The target is a phage capsid protein from Lactobacillaceae.

Target sequence: MSEEPKNPETNPEGGKPSDEPVTFTDEQQAKIDELIGQQHAKWSKKLDQQQAEFKKQLADTQKQAEERAKMTAEQKAEADRKQREADMAKHDQELATQIQEYKTKSMLLDKGISPDMLPLVMGADEDSTSDNLELLQKYVDSQVQAATEKLLTGKQAVTTGNNNASPLEAGTDNPWSKDGWNLTKQTEIYNTDKEQAQQLIASAQPISQSFYVGK

Starting minibinder sequence: SSEEEELKERLDPQISAALLEFIAEVHAGKISREQIIARNEFILELMRERFGDDPKVKRLEKEFEEAKKEPENAALIRLGMKYLRFFVKNQ

Folding the sequences together gives this model.
């Protein structure tokens, strides 16, 4: 901050300080004008440089905004296309899954297996689902067969029969047979007539075919 | 090796029982998500003790960690069949 210098004018009798205007010699005034001119030139040059930099920054910012807007529009269009393709693929997969679930539920019903078992046994296709069901059937049968063999070995006296019945068929009438296998019927018979269940198990699976637990 | 035969005799009946219990609980439809997770953990612990650093067991452990991230129980239950298949093939 520069204040104009005050050149005090001397009163003829005063010796008293005054706020008289400062007067400069012609040489002093020329020097002051030169310094002021140099400051104006310096500030004018800085202002021009700042204006040039600002114009460049504005032009660069406009270019970047235009490039981002173009890329954003193209990226949005590509993203929308990819989203539609993903949605169609998801719908197709959901439909295929529903078909496989229906087929698996039909297989479970045929074998008397609870629909709660669907996640356990359902594979990627009908063949893998059938393989899982076969493995499950063999595993359950091996556990039941092991228990039945223990009971038969411990029971020396087979009760004399009221077993004047026809030979049990190893077909669809025996729920432990391969062709008639049915978990719900197995459970019902075992819970209501354990001795009949043991006879049906033995007639459906020879003792030597048991899959041994821990063997 | 005789160490593997000792592990078979001690652990295979336990693994078999754990698999059967899981299957039975799923069939009954009364198993909670917390119980499903606990069954998976127990079966995997037994299989790790029985089969050691088998790469298939390690893969099943990774699949279990991923299945826990899914909100539905289906992936956790599906692992039961993979455990059964691995066990039957490798006992």
């Amino acid at each position: 901050m520069s204040e104009e210098p005050k050149n005090p004018e001397t009163n003829p009798e005063g010796g008293k300080p005054s706020d008289e205007p400062v007067t400069f010699t012609d040489e002093q005034q020329a020097k002051i004008d030169e310094l002021i001119g140099q400051q104006h030139a310096k500030w004018s040059k800085k202002l021009d440089q700042q204006q040039a930099e600002f114009k460049k920054q504005l032009a660069d910012t406009q270019k970047q905004a235009e490039e981002r807007a173009k890329m954003t529009a193209e990226q949005k269009a590509e993203a929308d296309r990819k989203q539609r393709e993903a949605d169609m693929a998801k719908h197709d997969q959901e439909l295929a899954t529903q078909i496989q679930e229906y087929k698996t539920k039909s297989m479970l019903l045929d074998k008397g297996i609870s629909p709660d078992m669907l996640p356990l046994v359902m594979g990627a296709d009908e063949d893998s689902t059938s393989d899982n069901l076969e493995l499950l059937q063999k595993y359950v049968d091996s556990q039941v067969q092991a228990a039945t063999e223990k009971l038969l070995t411990g029971k020396q006296a087979v009760t004399t029969g009221n077993n004047n019945a026809s030979p049990l068929e190893a077909g669809t009438d025996n729920p432990w047979s391969k062709d008639g296998w049915n978990l719900t019927k197995q459970t019902e018979i075992y819970n209501t007539d354990k001795e009949q269940a043991q006879q049906l198990i033995a007639s459906a699976q020879p003792i030597s075919q048991s899959f041994y637990v821990g063997k | 090796s005789s160490e593997e035969e000792e592990l078979k005799e001690r652990l295979d009946p336990q693994i078999s029982a754990a698999l059967l219990e899981f299957i039975a609980e799923v069939h009954a439809g009364k198993i909670s998500r917390e119980q499903i997770i606990a069954r998976n953990e127990f079966i995997l612990e037994l299989m790790r003790e029985r089969f050691g650093d088998d790469p298939k067991v390690k893969r099943l452990e990774k699949e279990f960690e991923e299945a826990k991230k899914e909100p539905e129980n289906a992936a956790l239950i599906r692992l039961g069949m993979k455990y059964l298949r691995f066990f039957v093939k490798n006992q």

All structures and binding effects described here come from computational prediction, not laboratory measurement.

Taken as a set, E21Q, H27N and F42Q are predicted to tighten binding over the starting design. On binder helix 1, N27 keeps the histidine's hydrogen bonds to target S114 and its contacts with M117 and L183. The smaller amide leaves target I113 but gains a hydrogen bond to T184, which may help. Neither glutamine makes steady contact, and as the pose shifts, binder V88 leaves target L135. This variant becomes the parent sequence.

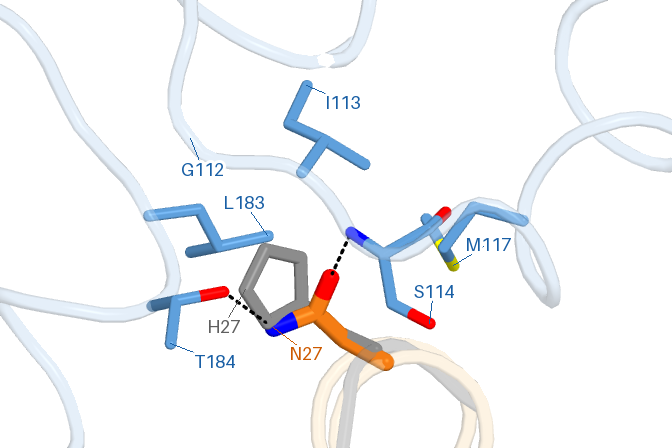
H27N among target S114, M117, L183 and T184, with the old side chain gray, the new one orange and target residues blue. Dashes in these pictures mark polar contacts in a single prediction; the text goes by what most predictions agree on, which may be fewer bonds.

The combination E5D, I23V and R78K is predicted to leave binding about unchanged, so the parent sequence stays. On helix 1, the shorter V23 keeps target L136 but trades Y139 for M117. On helix 4, K78 hydrogen-bonds to the backbone of target M122, while binder position 5 remains out of contact. Gains and losses may simply cancel.

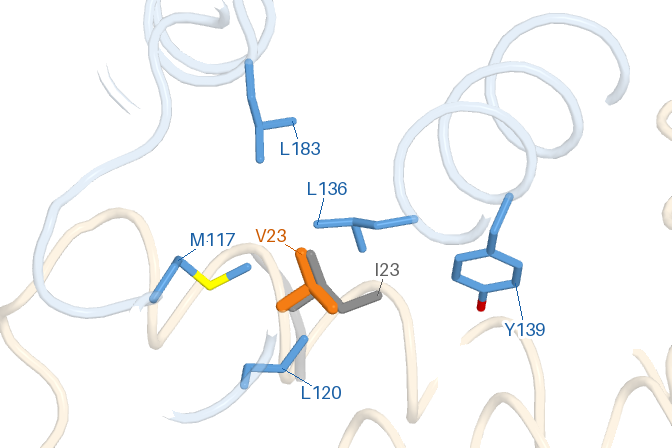
I23V near target M117, L136 and Y139.

With L20V, N27M and E72S installed, the binder is expected to match the parent sequence, which is retained. V20 on helix 1 exchanges target Y139 and V140 for Q205 and P206. M27 gives up the asparagine's hydrogen bonds and lies against target M117, S210 and F211, while loop residue 72 stays clear. The shifted pose adds a salt bridge from binder E9 to target K194, possibly compensating.

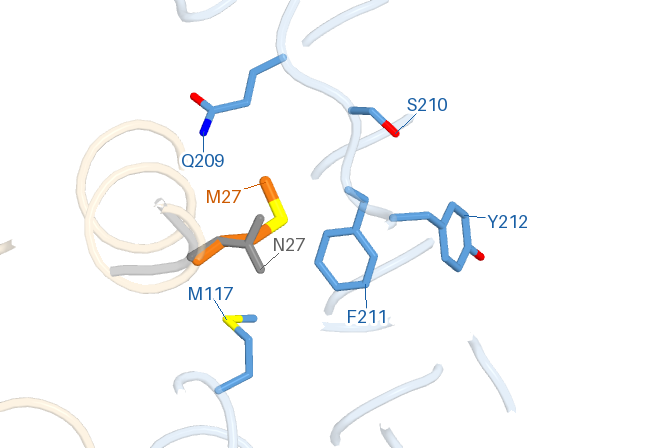
N27M beside target M117, S210 and F211.

As for E5D, L20I, N27I and I77V, modelled binding ends up far worse, and the variant is dropped. I27 meets the same target residues as M27 did, and V77 on helix 4 keeps target P119 and L120. More telling may be the shifted pose, in which binder S16, L19 and I23 all lose contact with target Y139. No single substitution can be blamed.

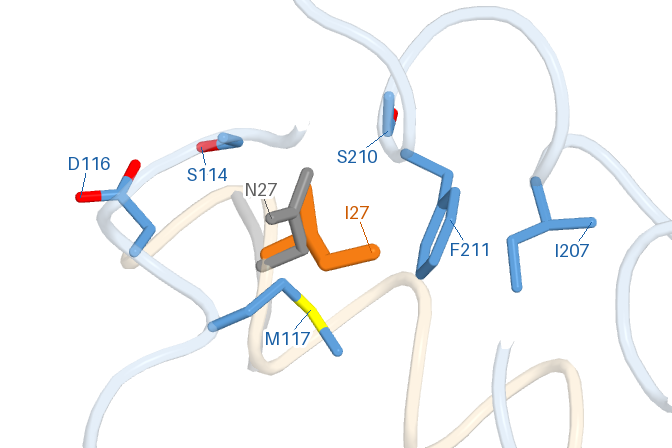
N27I with target S114, M117, S210 and F211.

The variant carrying E3D, E5V and A28L is computed to be equivalent to the parent sequence and is not kept. All three sit on helix 1. The larger L28 reaches target T187, D3 only grazes target K138, and V5 finds no steady partner. An extra contact need not bring a net gain.

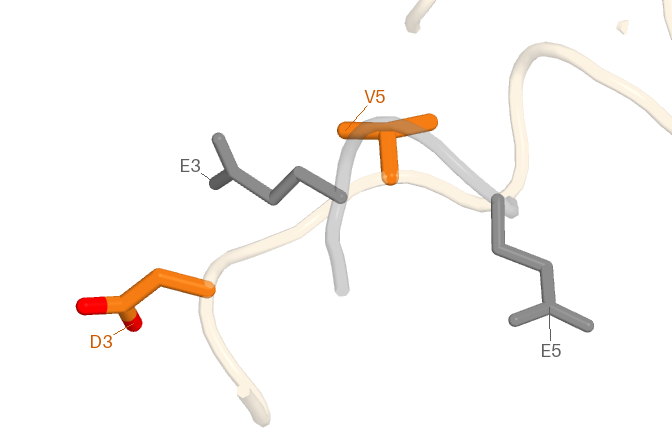
E5V and E3D, with no target residue near enough to draw.

Taken together, L7H, K8V and L84I are expected to give about the same affinity as the parent sequence, which stands. On helix 1, H7 loses the leucine's faint contacts, and V8 loses the lysine's hydrogen bond to target Q145 and salt bridge to E149, suggesting these are dispensable. On helix 4, I84 preserves the hydrophobic contact with target L135 and Y139 despite a shift in pose.

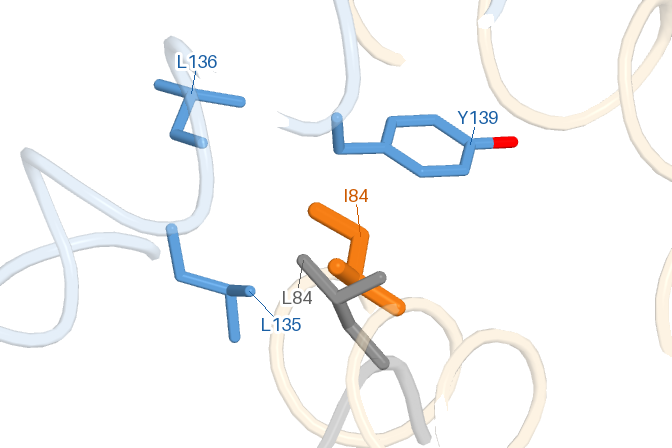
L84I next to target L135, L136 and Y139.

The combination E3A, K8L and L84E is predicted to weaken binding greatly and is discarded. The binder cannot be placed reliably, so only the old contacts offer clues. Losing K8 was tolerated in the previous variant, which casts suspicion on E84. It would press a carboxylate against target L135 and Y139, and stripping water from a charge without giving it a partner is costly.

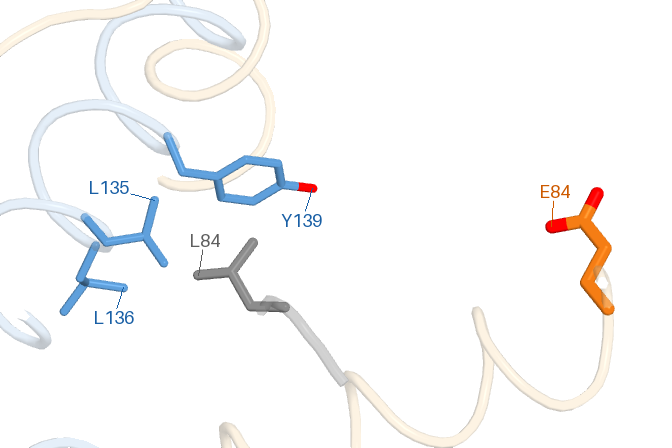
L84E overlaid on the parent pose, near target L135, L136 and Y139.

With E4Y, L20V, V26L and K30S installed, predicted binding is about level, and the parent sequence is unchanged. V20 keeps target Y139 and Q143 and adds Q205 and P206, but L26 on helix 1 only brushes target M117. Binder Y4 and S30 make little or no contact. The pose shifts, separating binder L19 from target Y139 while pairing binder E9 with target K194, perhaps an even trade.

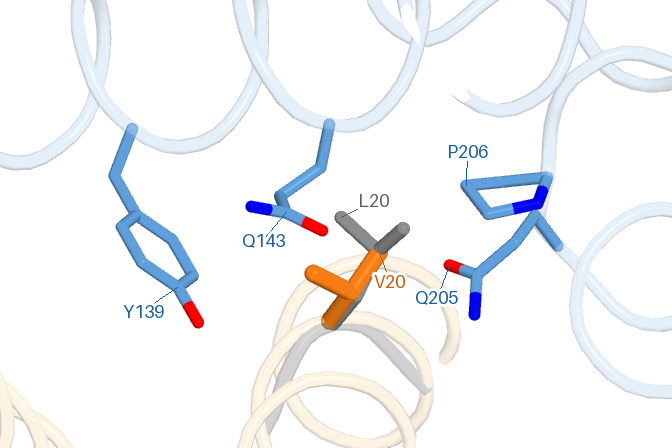
L20V among target Y139, Q143, Q205 and P206.

As for S16E, N27F and E72L, the binder is predicted to bind far worse, and they are not adopted. No dependable complex emerges. In the parent sequence, S16 on helix 1 makes a backbone hydrogen bond with target Y139, N27 bonds to target S114 and T184, and E72 has no steady contact. The longer glutamate or the rigid phenyl ring may crowd its site.

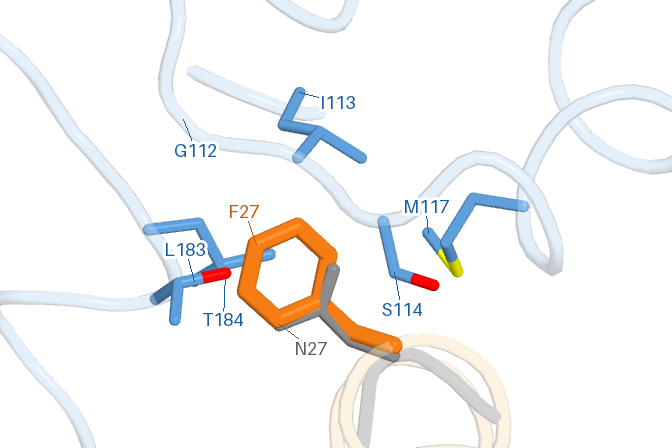
N27F overlaid on the parent pose, near target S114, M117, L183 and T184.

The variant carrying E9A, P13E, S16D and A28S is modelled as an improved binder and becomes the parent sequence. D16 hydrogen-bonds to target Y139 and Q143, whose hydroxyl and amide groups suit a short carboxylate. E13 and S28 touch the target only lightly and A9 has no steady contact, though replacing a proline could alter helix 1 itself. In the new pose, binder M81, L84 and V88 gain target V121, L136 and L135 respectively, while binder N27 loses target L183 and T184. The credit belongs to the whole set.

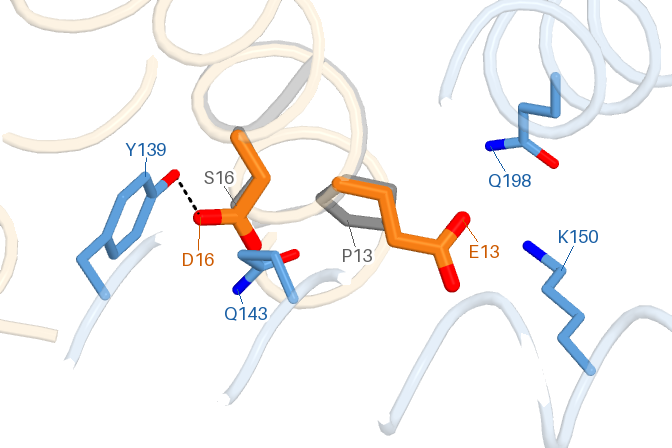
S16D and P13E with target Y139, Q143, K150 and Q198.

Taken as a group, R39M, Q42F and L84E are expected to bind much less tightly than the parent sequence, which stays. The variant has no trustworthy pose. On helix 2, R39 had rested against target W181, and Q42F merely restores the starting residue. L84E again aims a charge at target L135, L136 and Y139, and its recurrence with different companions makes it the likeliest cause.

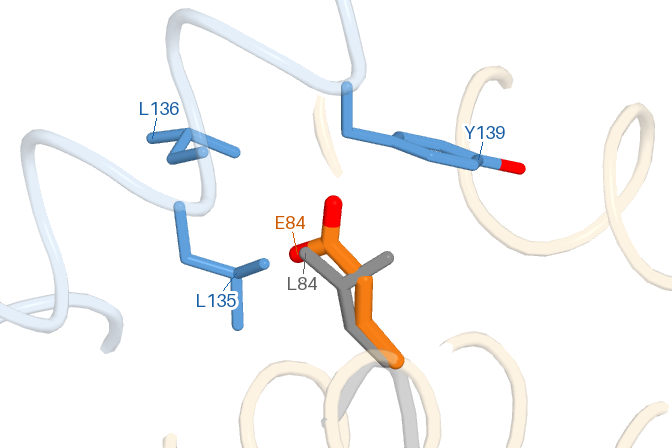
L84E superimposed on the parent pose beside target L135, L136 and Y139.

The combination E45Y, R59K and L79A is predicted to strengthen binding and is carried forward as the parent sequence. On helix 2, Y45 lies against target L183, where the glutamate had no steady contact, and an aromatic ring plausibly suits that leucine better. K59 on helix 3 and A79 on helix 4 stay off the interface, though indirect effects are possible. The pose shifts, bringing binder R10 to target T187 and Y190 and binder E13 to that same tyrosine, while binder N27 loses its bonds to target S114.

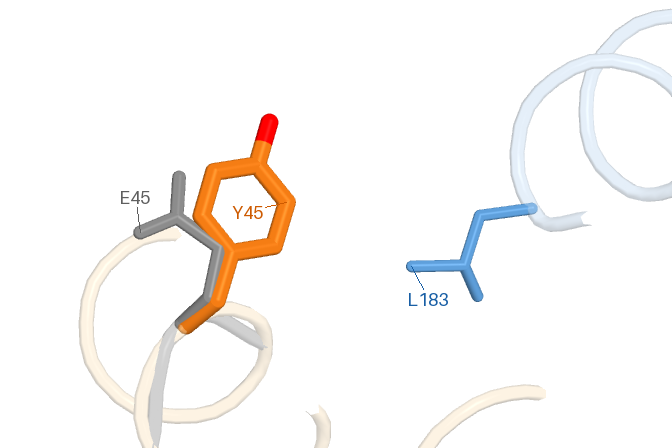
E45Y beside target L183.

With E5A, K56E and K82L installed, the binder is predicted to be far inferior, and the variant is set aside. These positions, on helices 1, 3 and 4, have no steady target contact before or after. The shifted pose breaks hydrogen bonds from binder R10 and E13 to target T187 and Q198, but the contacts do not explain why it moves.

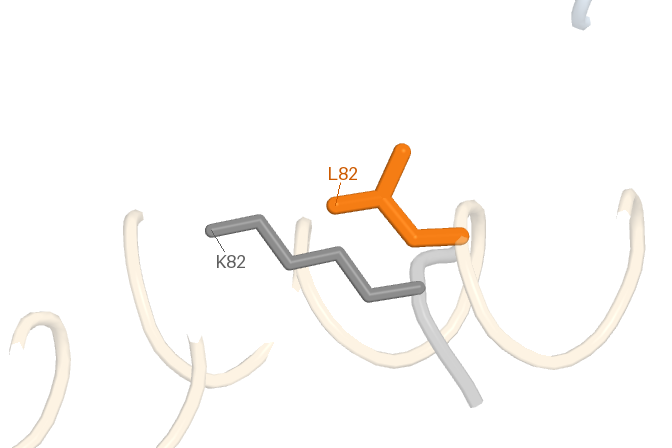
K82L, with no target residue close enough to show.

As for Q14M, L20G and M81I, computed binding ends up much weaker, so the parent sequence remains. On helix 1, methionine cannot replace the hydrogen bonds from Q14 to target Q186 and T187. Glycine removes the side chain that nestled among target Y139, Q143, Q205 and I207, and it tends to destabilize helices. Either loss seems more serious than the change at binder position 81, which trades target V121 for L135.

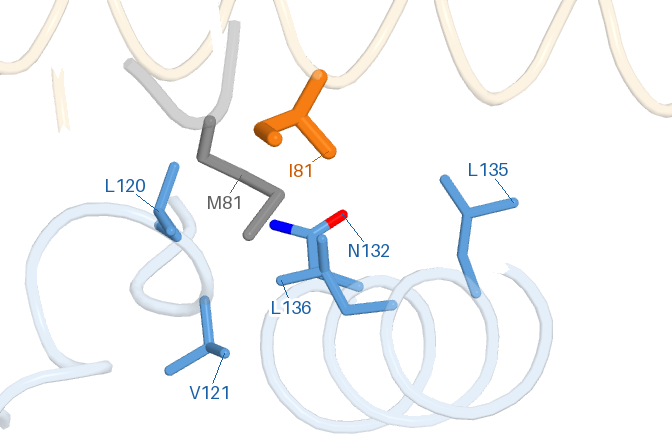
M81I among target L120, V121, N132 and L135.

The variant carrying L19T, I23Y and M81Y is modelled as a severely compromised binder, with no credible placement, and is rejected. In the parent sequence, I23 fits among target L136, Y139, V140, I207 and F211, while M81 meets target L120, V121 and N132. Tyrosine may be too bulky or polar for either site, and T19 would offer target Y139 less hydrophobic surface.

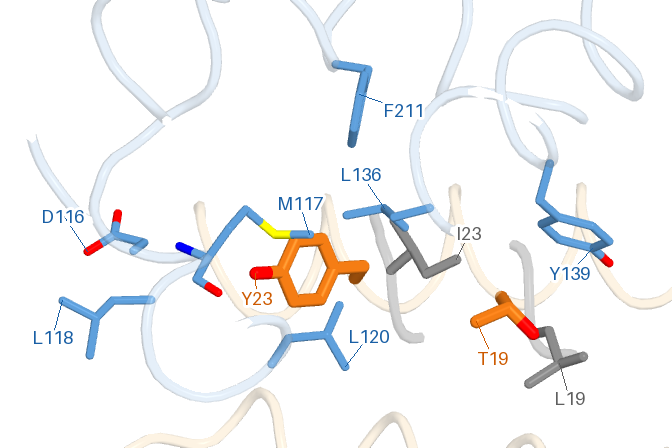
I23Y and L19T overlaid on the parent pose, near target M117, L136, Y139 and F211.

Taken together, L19V, Y45W and L84K are predicted to loosen binding greatly and are not kept. The pose is too uncertain to read. Lysine, like glutamate before it, would put a charge against target L135, L136 and Y139, suggesting that neither sign suits this patch. V19 might also fall short of target Y139, or W45 fit poorly against target L183.

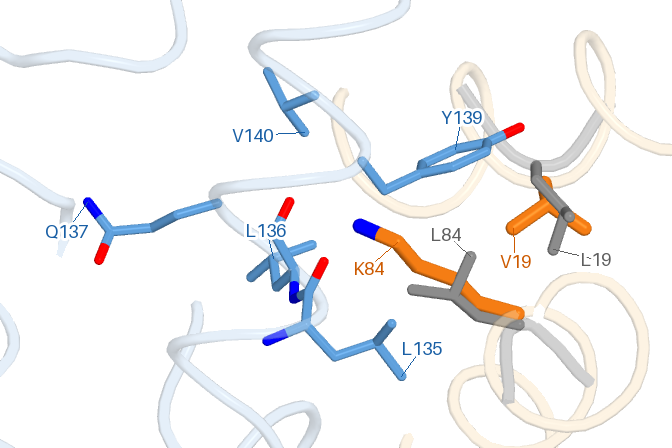
L84K and L19V overlaid on the parent pose, near target L135, L136, Y139 and V140.

The best design overall carries E9A, P13E, S16D, E21Q, H27N, A28S, F42Q, E45Y, R59K and L79A. It is predicted to bind far better than the start, with a confidently modelled interface.

Final sequence: SSEEEELKARLDEQIDAALLQFIAEVNSGKISREQIIARNEQILYLMRERFGDDPKVKKLEKEFEEAKKEPENAALIRAGMKYLRFFVKNQ

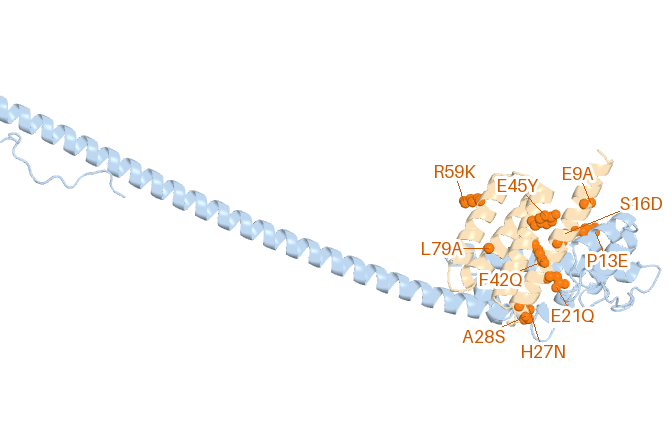
The final complex, with the target pale blue, the binder pale orange and side chains that differ from the start as orange spheres.

The predictions favor a hydrophobic face on binder helices 1 and 4, centred on target Y139. Binder L19, L20, I23 and L84 surround that tyrosine, V26 meets target M117, and binder I77, M81 and V88 cover target P119, L120, V121 and L135. Moderately sized nonpolar side chains suit this face: variants with valine at 20 or 23, or isoleucine at 84, hold level.

Around that core, the favored design uses hydrogen-bonding side chains: binder D16 to target Y139 and Q143, Q14 to target Q186 and T187, R10 to target T187, E13 to target Q198, and R85 to target N132. The amides of binder Q21 and N27 bond to the target backbone, although a variant with M27 is tolerated. Small binder residues A17 and A18 join Q42 against target W181, and binder Y45 and L46 offer nonpolar surface to target L183.

Because substitutions always come in groups, each warning is an inference. The predictions argue most consistently against a charge at binder position 84. More tentatively, they disfavor glycine at 20, aromatic rings at 23 or 81, phenylalanine at 27, and changes that pull much of helix 1 away from target Y139.